The target is a GreA/GreB C-terminal domain-containing protein from Mycobacteriaceae, named for a family of transcription elongation factors. The sequence used here may be just one domain of it.

Target sequence: MPSTNGIDARDQLILDGQAVPGAWVTVSFNGDPDDTDVFQLVLPAEAKALGDTCSVECPLGKALVATHIGETRRYMTESGRSMAITVLAVDSVNPNATAGR

The binder is a 126-residue nanobody (VHH), starting from: QVQLVESGGGLVQPGGSLRLSCAASGFTFSGTRIKSMGWFRQAPGQGLEAVAAINLYEGSTYYADSVKGRFTISRDNSKNTLYLQMNSLRAEDTAVYYCAASTRLFYFNVSGFGYWGQGTLVTVSS

In silico complex, binder last:
Amino acid sequence: MPSTNGIDARDQLILDGQAVPGAWVTVSFNGDPDDTDVFQLVLPAEAKALGDTCSVECPLGKALVATHIGETRRYMTESGRSMAITVLAVDSVNPNATAGR
Amino acid sequence: QVQLVESGGGLVQPGGSLRLSCAASGFTFSGTRIKSMGWFRQAPGQGLEAVAAINLYEGSTYYADSVKGRFTISRDNSKNTLYLQMNSLRAEDTAVYYCAASTRLFYFNVSGFGYWGQGTLVTVSS
Repeated sequence: MPSTNGIDARDQLILDGQAVPGAWVTVSFNGDPDDTDVFQLVLPAEAKALGDTCSVECPLGKALVATHIGETRRYMTESGRSMAITVLAVDSVNPNATAGR
Repeated sequence: QVQLVESGGGLVQPGGSLRLSCAASGFTFSGTRIKSMGWFRQAPGQGLEAVAAINLYEGSTYYADSVKGRFTISRDNSKNTLYLQMNSLRAEDTAVYYCAASTRLFYFNVSGFGYWGQGTLVTVSS
């Protein structure tokens, strides 16, 4: 949906640092600055078996959706490991530019 | 220290099957540090190609288009071992197959995998 100046409402939320569907999020695990990853939050229909998408309906996506930069949430892996996930960055485009992989 | 050891390669006729194994040590599949694993292959004169990968946190899998429906990646957490079941093998599957591990969940290219086995040769020939 276009916004007042043609800016998508989703894009404005991303500019405000909110992890919404379509956003590329960078996270750290358990407060470790060397243990990070980046992926795109997506609606379930947009999730890919291959690639760097994370559905907002799976456990990690549920933990991250609607959070802001600097927030920490707990996440439980399939094997039962609990960890803290901190949002370090939210971007509208892939910050790693992994085209062609 | 992380070590990956592949086994199960060999000579097989077209249409045949092989099961590759990758015994991992220095970490556990149920841990938090290593987040994904995969199989890569390199045919003579070619670059490395991703074949299949698995996200160890949520169990999701990836397959190259060239192997979909024929190959299955799986794991046994109790044995700390990754598998690649290869069915309906073709001459084009001839390659050295490498087991690899990554501290990334979602970055399935070669540069994202920091730990590598020594490889096991699969030859598909009449």

The site spans strands, loops and a little helix. It offers hydrophobic side chains (target F29, F39, L60, Y75 and M83), acidic ones (target D35, D37, D52 and E78) and the basic target R81. Numbering is sequential along each chain and follows no antibody scheme. Target residues are always marked as such, and all others belong to the binder.

All structures and changes in binding are computed predictions, unconfirmed by measurement. Each mutant is made from, and compared with, the best design so far, called the template.

## Mutant 1: E58S

E58S, in CDR2, is predicted to be severely damaging. In the template, E58 lies against target C58 and Y75 and hydrogen-bonds to target Y75 and the backbone of target L60. Serine is probably too short to reach these partners, though the mutant cannot be placed reliably on the target.

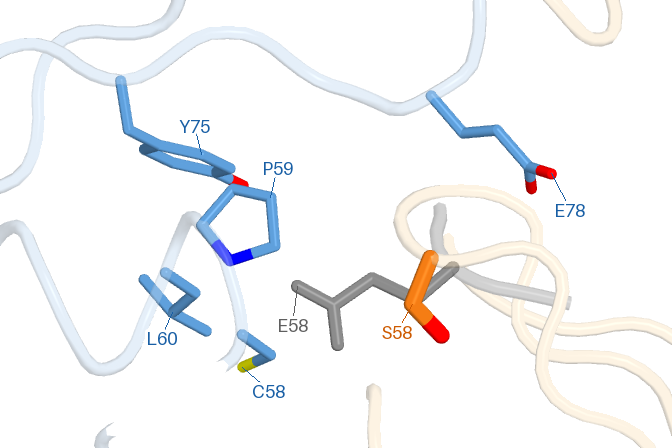
E58S is shown with the old side chain in gray, the new one in orange, and target C58, P59, L60, Y75 and E78 in blue. Only one of the repeated predictions is pictured each time, with dashes for its possible hydrogen bonds; only those that persist from model to model count as bonds in the text.

## Mutant 2: L105I and N109A

Together, the CDR3 mutations L105I and N109A are predicted to be advantageous. Position 105 keeps its backbone hydrogen bond to target D37, while its side chain shifts from target L60 to target F39. Position 109 stays peripheral, grazing target R101 before and target L50 after. Neither mutation can be credited alone, and both enter the template.

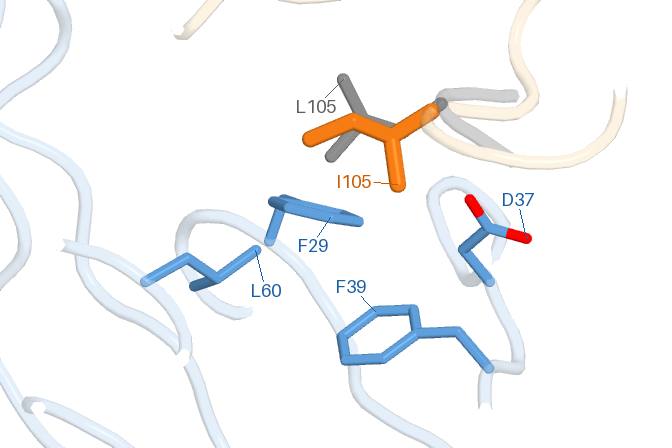
L105I is shown with target F29, D37, F39 and L60.

## Mutant 3: G59R and Y107V

Pairing G59R in CDR2 with Y107V in CDR3 is predicted to be damaging. The arginine reaches target E78 and S79, but valine gives up most of the tyrosine's contact with target D52. Although new hydrogen bonds form elsewhere, E58 loses its bonds to target L60 and Y75, and Y57 parts from target Y75. These losses may outweigh the gains.

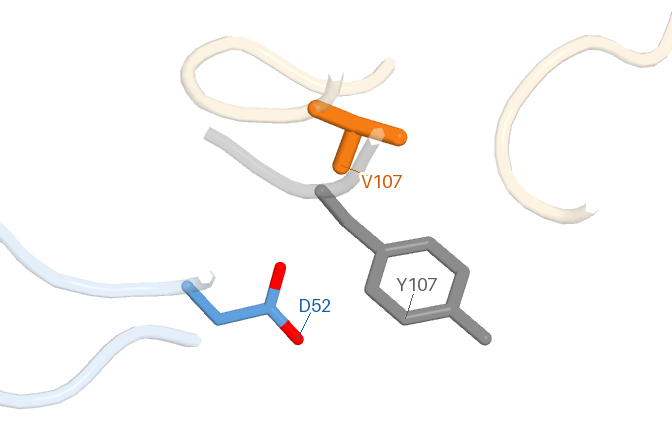
Y107V is shown beside target D52.

## Mutant 4: Y107I

On its own, Y107I is predicted to be damaging. Tyrosine rests against target D52, whereas isoleucine only brushes target G51 and D52. In CDR2, Y57 and E58 both lose contact with target Y75, which suggests that the tyrosine helps seat the nanobody across the site.

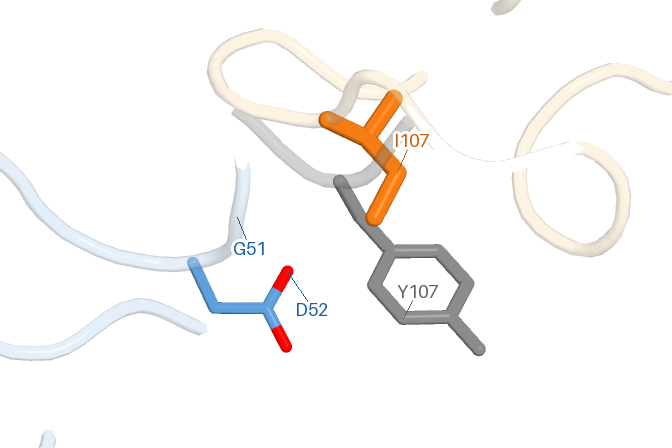
Y107I is shown near target G51 and D52.

## Mutant 5: A109T

The CDR3 mutation A109T is predicted to be damaging. Alanine skims target L50, and threonine finds no lasting partner. Elsewhere R33 gains a hydrogen bond to the backbone of target D34, while Y57 packing and E58 hydrogen bonding to target Y75 disappear. The local contacts do not explain the result.

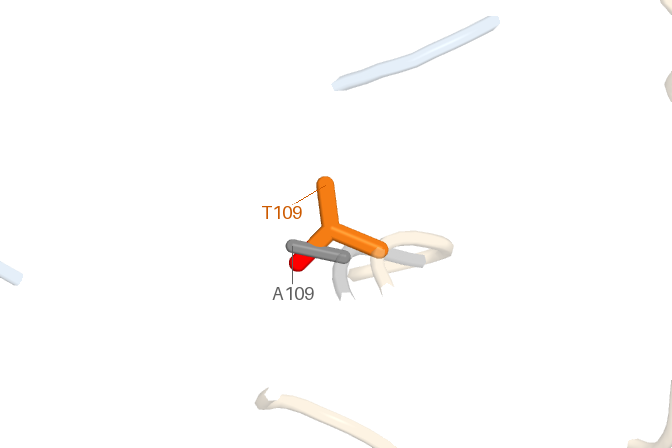
A109T is shown with no target residue close enough to draw.

## Mutant 6: G31D

In CDR1, G31D is predicted to be advantageous. Glycine is only marginally in contact with target R81, and aspartate makes no steady contact at all. Longer-range attraction to that arginine is plausible, but the contacts supply no explanation. D31 joins I105 and A109 in the template.

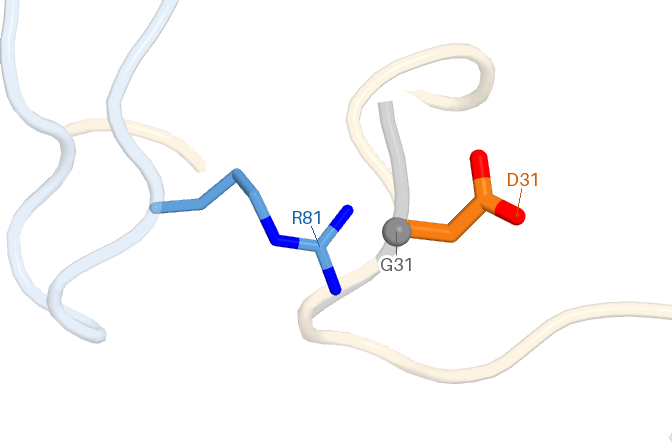
G31D is shown with target R81.

## Mutant 7: T32R and Y107F

The combination of T32R in CDR1 and Y107F in CDR3 is predicted to be strongly damaging. T32 sits against target R81 and M83. Arginine keeps the methionine contact but brings its positive charge close to target R81. Meanwhile F107, lacking the hydroxyl, leaves target D52 and just grazes target G51. Both repulsion and lost contact may contribute.

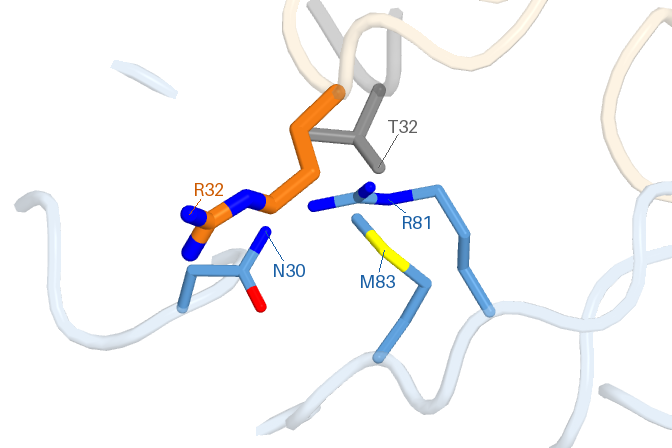
T32R is shown among target N30, R81 and M83.

## Mutant 8: R104T and F106S

Making R104T and F106S together in CDR3 is predicted to be severely damaging. In the template, R104 forms salt bridges with target D37 and D52, and F106 nestles among target F39, D52, T53, C54 and L60. The mutant has no dependable modelled pose, presumably because small polar residues replace neither the charge nor the ring.

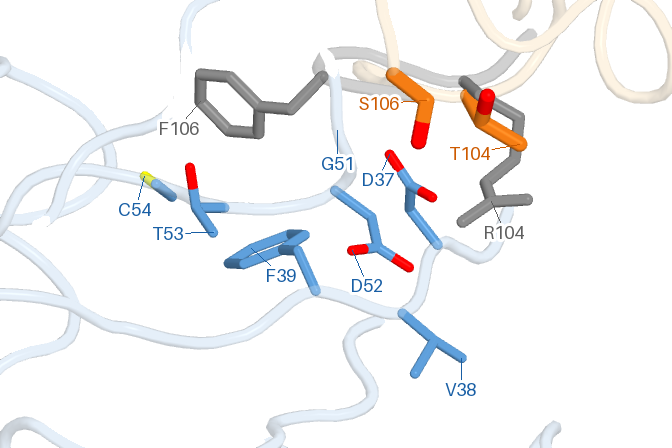
R104T and F106S are shown with target D37, V38, F39, G51, D52, T53 and C54.

## Mutant 9: S30T and Y57N

S30T in CDR1 with Y57N in CDR2 is predicted to be highly damaging. Y57 covers target F29, Y75, T77 and M83. Asparagine retains only target T77 and the main-chain hydrogen bond to target E78, while T30 settles against target S79. CDR3 gains some contacts, but E58 loses its hydrogen bond to target Y75 and R104 its bridge to target D52. Lost aromatic packing is a likely factor, though it is not isolated.

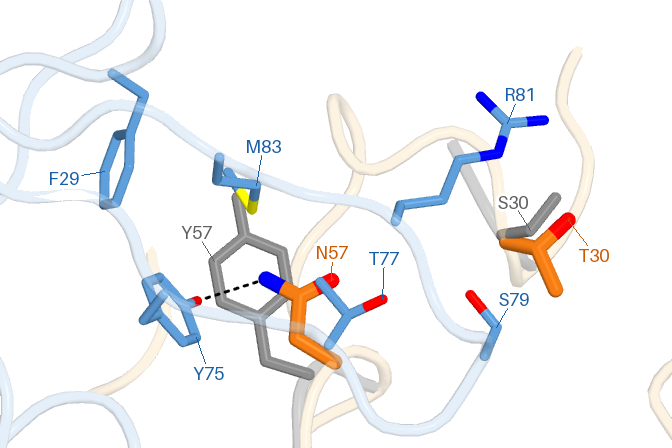
S30T and Y57N are shown with target F29, Y75, T77, S79, R81 and M83.

## Mutant 10: K35R and F106N

A mutant carrying K35R in CDR1 and F106N in CDR3 is predicted to be strongly damaging. Arginine reproduces the lysine's contact with target F29 and its salt bridge to target D35. Asparagine trades all the packing of F106 for a hydrogen bond to the backbone of target T53. That looks a poor exchange on a largely hydrophobic patch, but a cost from K35R cannot be excluded.

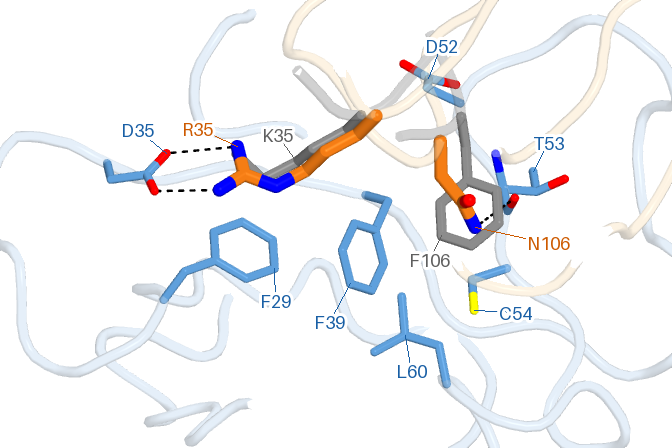
K35R and F106N are shown with target F29, D35, F39, D52, T53, C54 and L60.

## Mutant 11: R104S

By itself, R104S in CDR3 is predicted to be severely damaging. Serine can hydrogen-bond to target D37, but the salt bridges to target D37 and D52 and the bond to the backbone of target V38 are gone. A new bridge from D31 to target R81 does not compensate. This acidic patch appears to need a long, positively charged side chain.

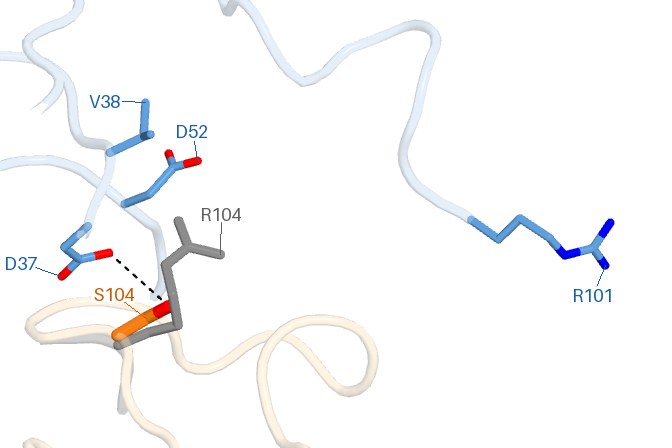
R104S is shown with target D37, V38, D52 and R101.

## Mutant 12: T103Y and F106L

The CDR3 pair T103Y and F106L is predicted to be damaging. Position 103 makes only glancing contact with target D37 before and after. Of the partners of F106, leucine keeps just target C54, although neighbouring I105 now meets target F39 and L60. Hydrophobicity without the broad ring may be insufficient, but the two mutations are not separated.

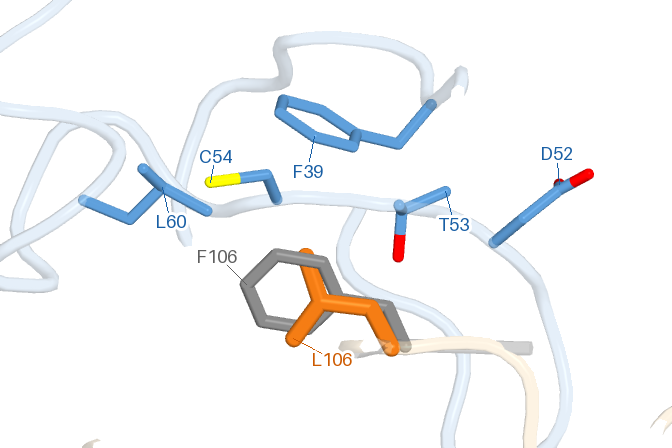
F106L is shown with target F39, D52, T53, C54 and L60.

## Mutant 13: K35Y

K35Y, in CDR1, is predicted to be highly damaging. Lysine suits this spot because its hydrocarbon stem can lie along target F29 while its amine pairs with target D35. Tyrosine is bulkier and uncharged, which may be why no convincing complex is modelled.

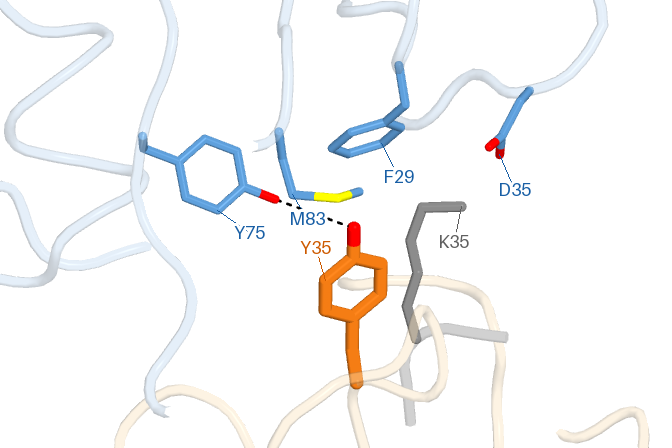
K35Y is shown with target F29, D35, Y75 and M83.

## Mutant 14: E58A and Y62F

Within CDR2, E58A plus Y62F is predicted to be severely damaging. Alanine cannot make the glutamate's hydrogen bonds to target L60 and Y75, and Y62F removes the hydroxyl from a ring that rests on target A49 and L50. The mutant's position on the target is uncertain. This echoes E58S, though the share due to Y62F is unknown.

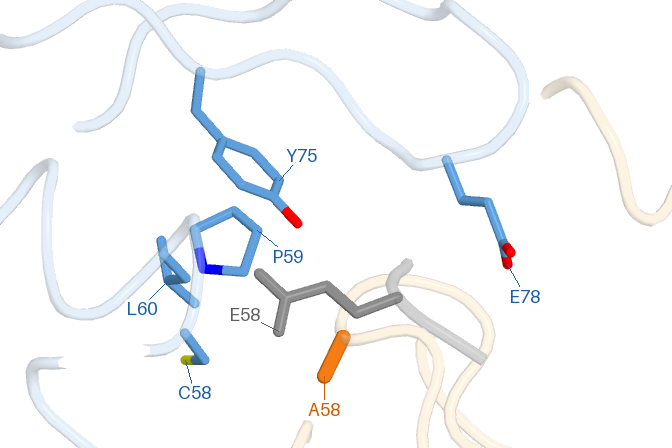
E58A is laid onto the template's pose, with target C58, P59, L60, Y75 and E78.

## Mutant 15: T32W and Y62W

Introducing T32W in CDR1 and Y62W in CDR2 is predicted to be strongly damaging. Both tryptophans keep the existing partners: target R81 and M83 for position 32, and target A49 and L50 for position 62. I105 moves from target F29 to target F39. The extra bulk may fit poorly, but the contacts do not account for so large an effect.

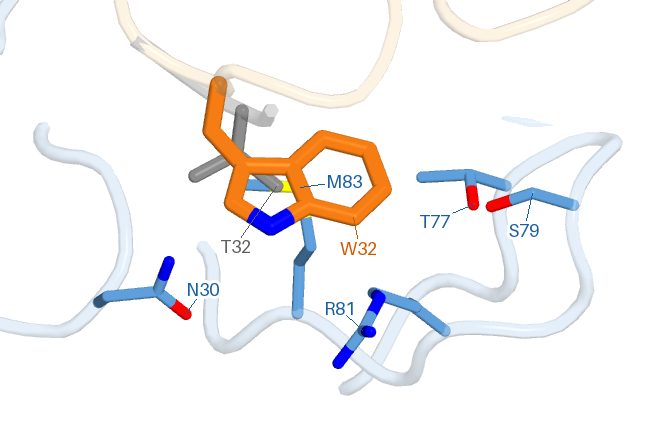
T32W is shown with target N30, T77, S79, R81 and M83.

## Mutant 16: Y57F and I105L

Y57F in CDR2, with I105L restoring the starting residue in CDR3, is predicted to be advantageous. F57 keeps the packing against target F29, Y75, T77 and M83 and the main-chain bond to target E78, so the hydroxyl seems dispensable. L105, like isoleucine in this template, touches target F29 and bonds through its backbone to target D37. The unchanged contacts leave the gain unexplained. Both mutations pass into the template.

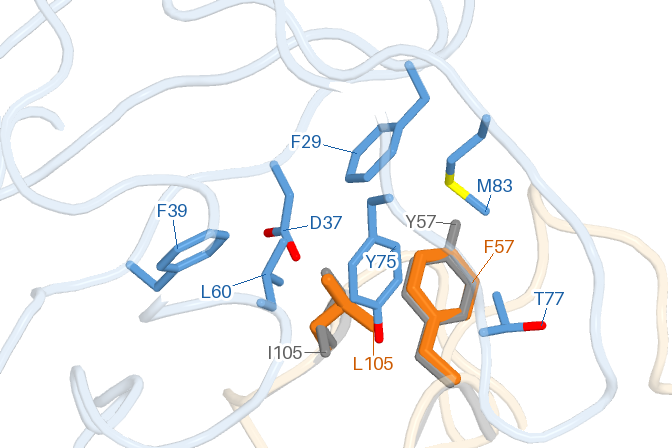
Y57F and I105L are shown with target F29, D37, F39, L60, Y75, T77 and M83.

## Mutant 17: F57Y and F106Y

Adding hydroxyls through F57Y in CDR2 and F106Y in CDR3 is predicted to be highly damaging. Position 57 keeps its partners. Y106 still meets target F39, C54 and L60, but leaves target D52 and T53 for target C58, and R104 loses its bridge to target D52. Since earlier templates accommodate Y57, a displaced ring at 106 is a plausible cause, though F106Y is not tested alone.

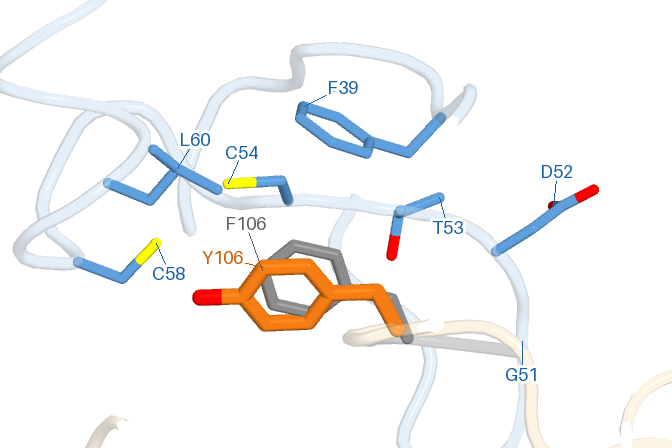
F106Y is shown with target F39, G51, D52, T53, C54, C58 and L60.

## The resulting design

Mutant 16 ranks best overall. It differs from the start by G31D, Y57F and N109A, a combination predicted to be strongly advantageous, and its interface is modelled with confidence.

Final sequence: QVQLVESGGGLVQPGGSLRLSCAASGFTFSDTRIKSMGWFRQAPGQGLEAVAAINLFEGSTYYADSVKGRFTISRDNSKNTLYLQMNSLRAEDTAVYYCAASTRLFYFAVSGFGYWGQGTLVTVSS

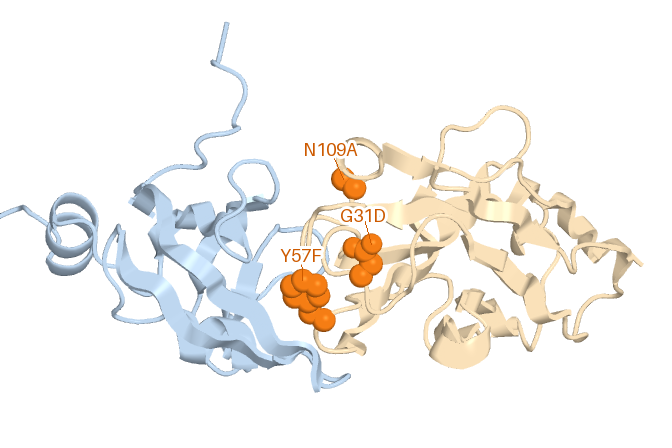
The whole final complex is shown with the target in pale blue, the binder in pale orange and the side chains that differ from the start as orange spheres.

## What this target wants from a binder

The predictions favor an interface carried by two aromatic positions and three charged ones. Phenylalanine at 57 covers target F29, Y75, T77 and M83, and phenylalanine at 106 fits against target F39, C54 and L60. A long, positive side chain at 35 pairs with target D35, and arginine at 104 bridges target D37 and D52. Glutamate at 58 has the reach to hydrogen-bond with target Y75 and the backbone of target L60.

Around this core, the favored designs keep threonine at 32, glycine at 59, tyrosine at 62 and 107, and leucine or isoleucine at 105. At the rim, the predictions prefer aspartate to glycine at 31 and alanine to threonine at 109.

They argue against shortening E58 or R104, or replacing K35 with tyrosine. On the less direct evidence of paired mutations, they also disfavor removing the ring at 57 or 106, adding a hydroxyl at 106, placing positive charge beside target R81, and enlarging 32 and 62 to tryptophan. Every mutant predicted to be advantageous leaves the core rings and charges in place.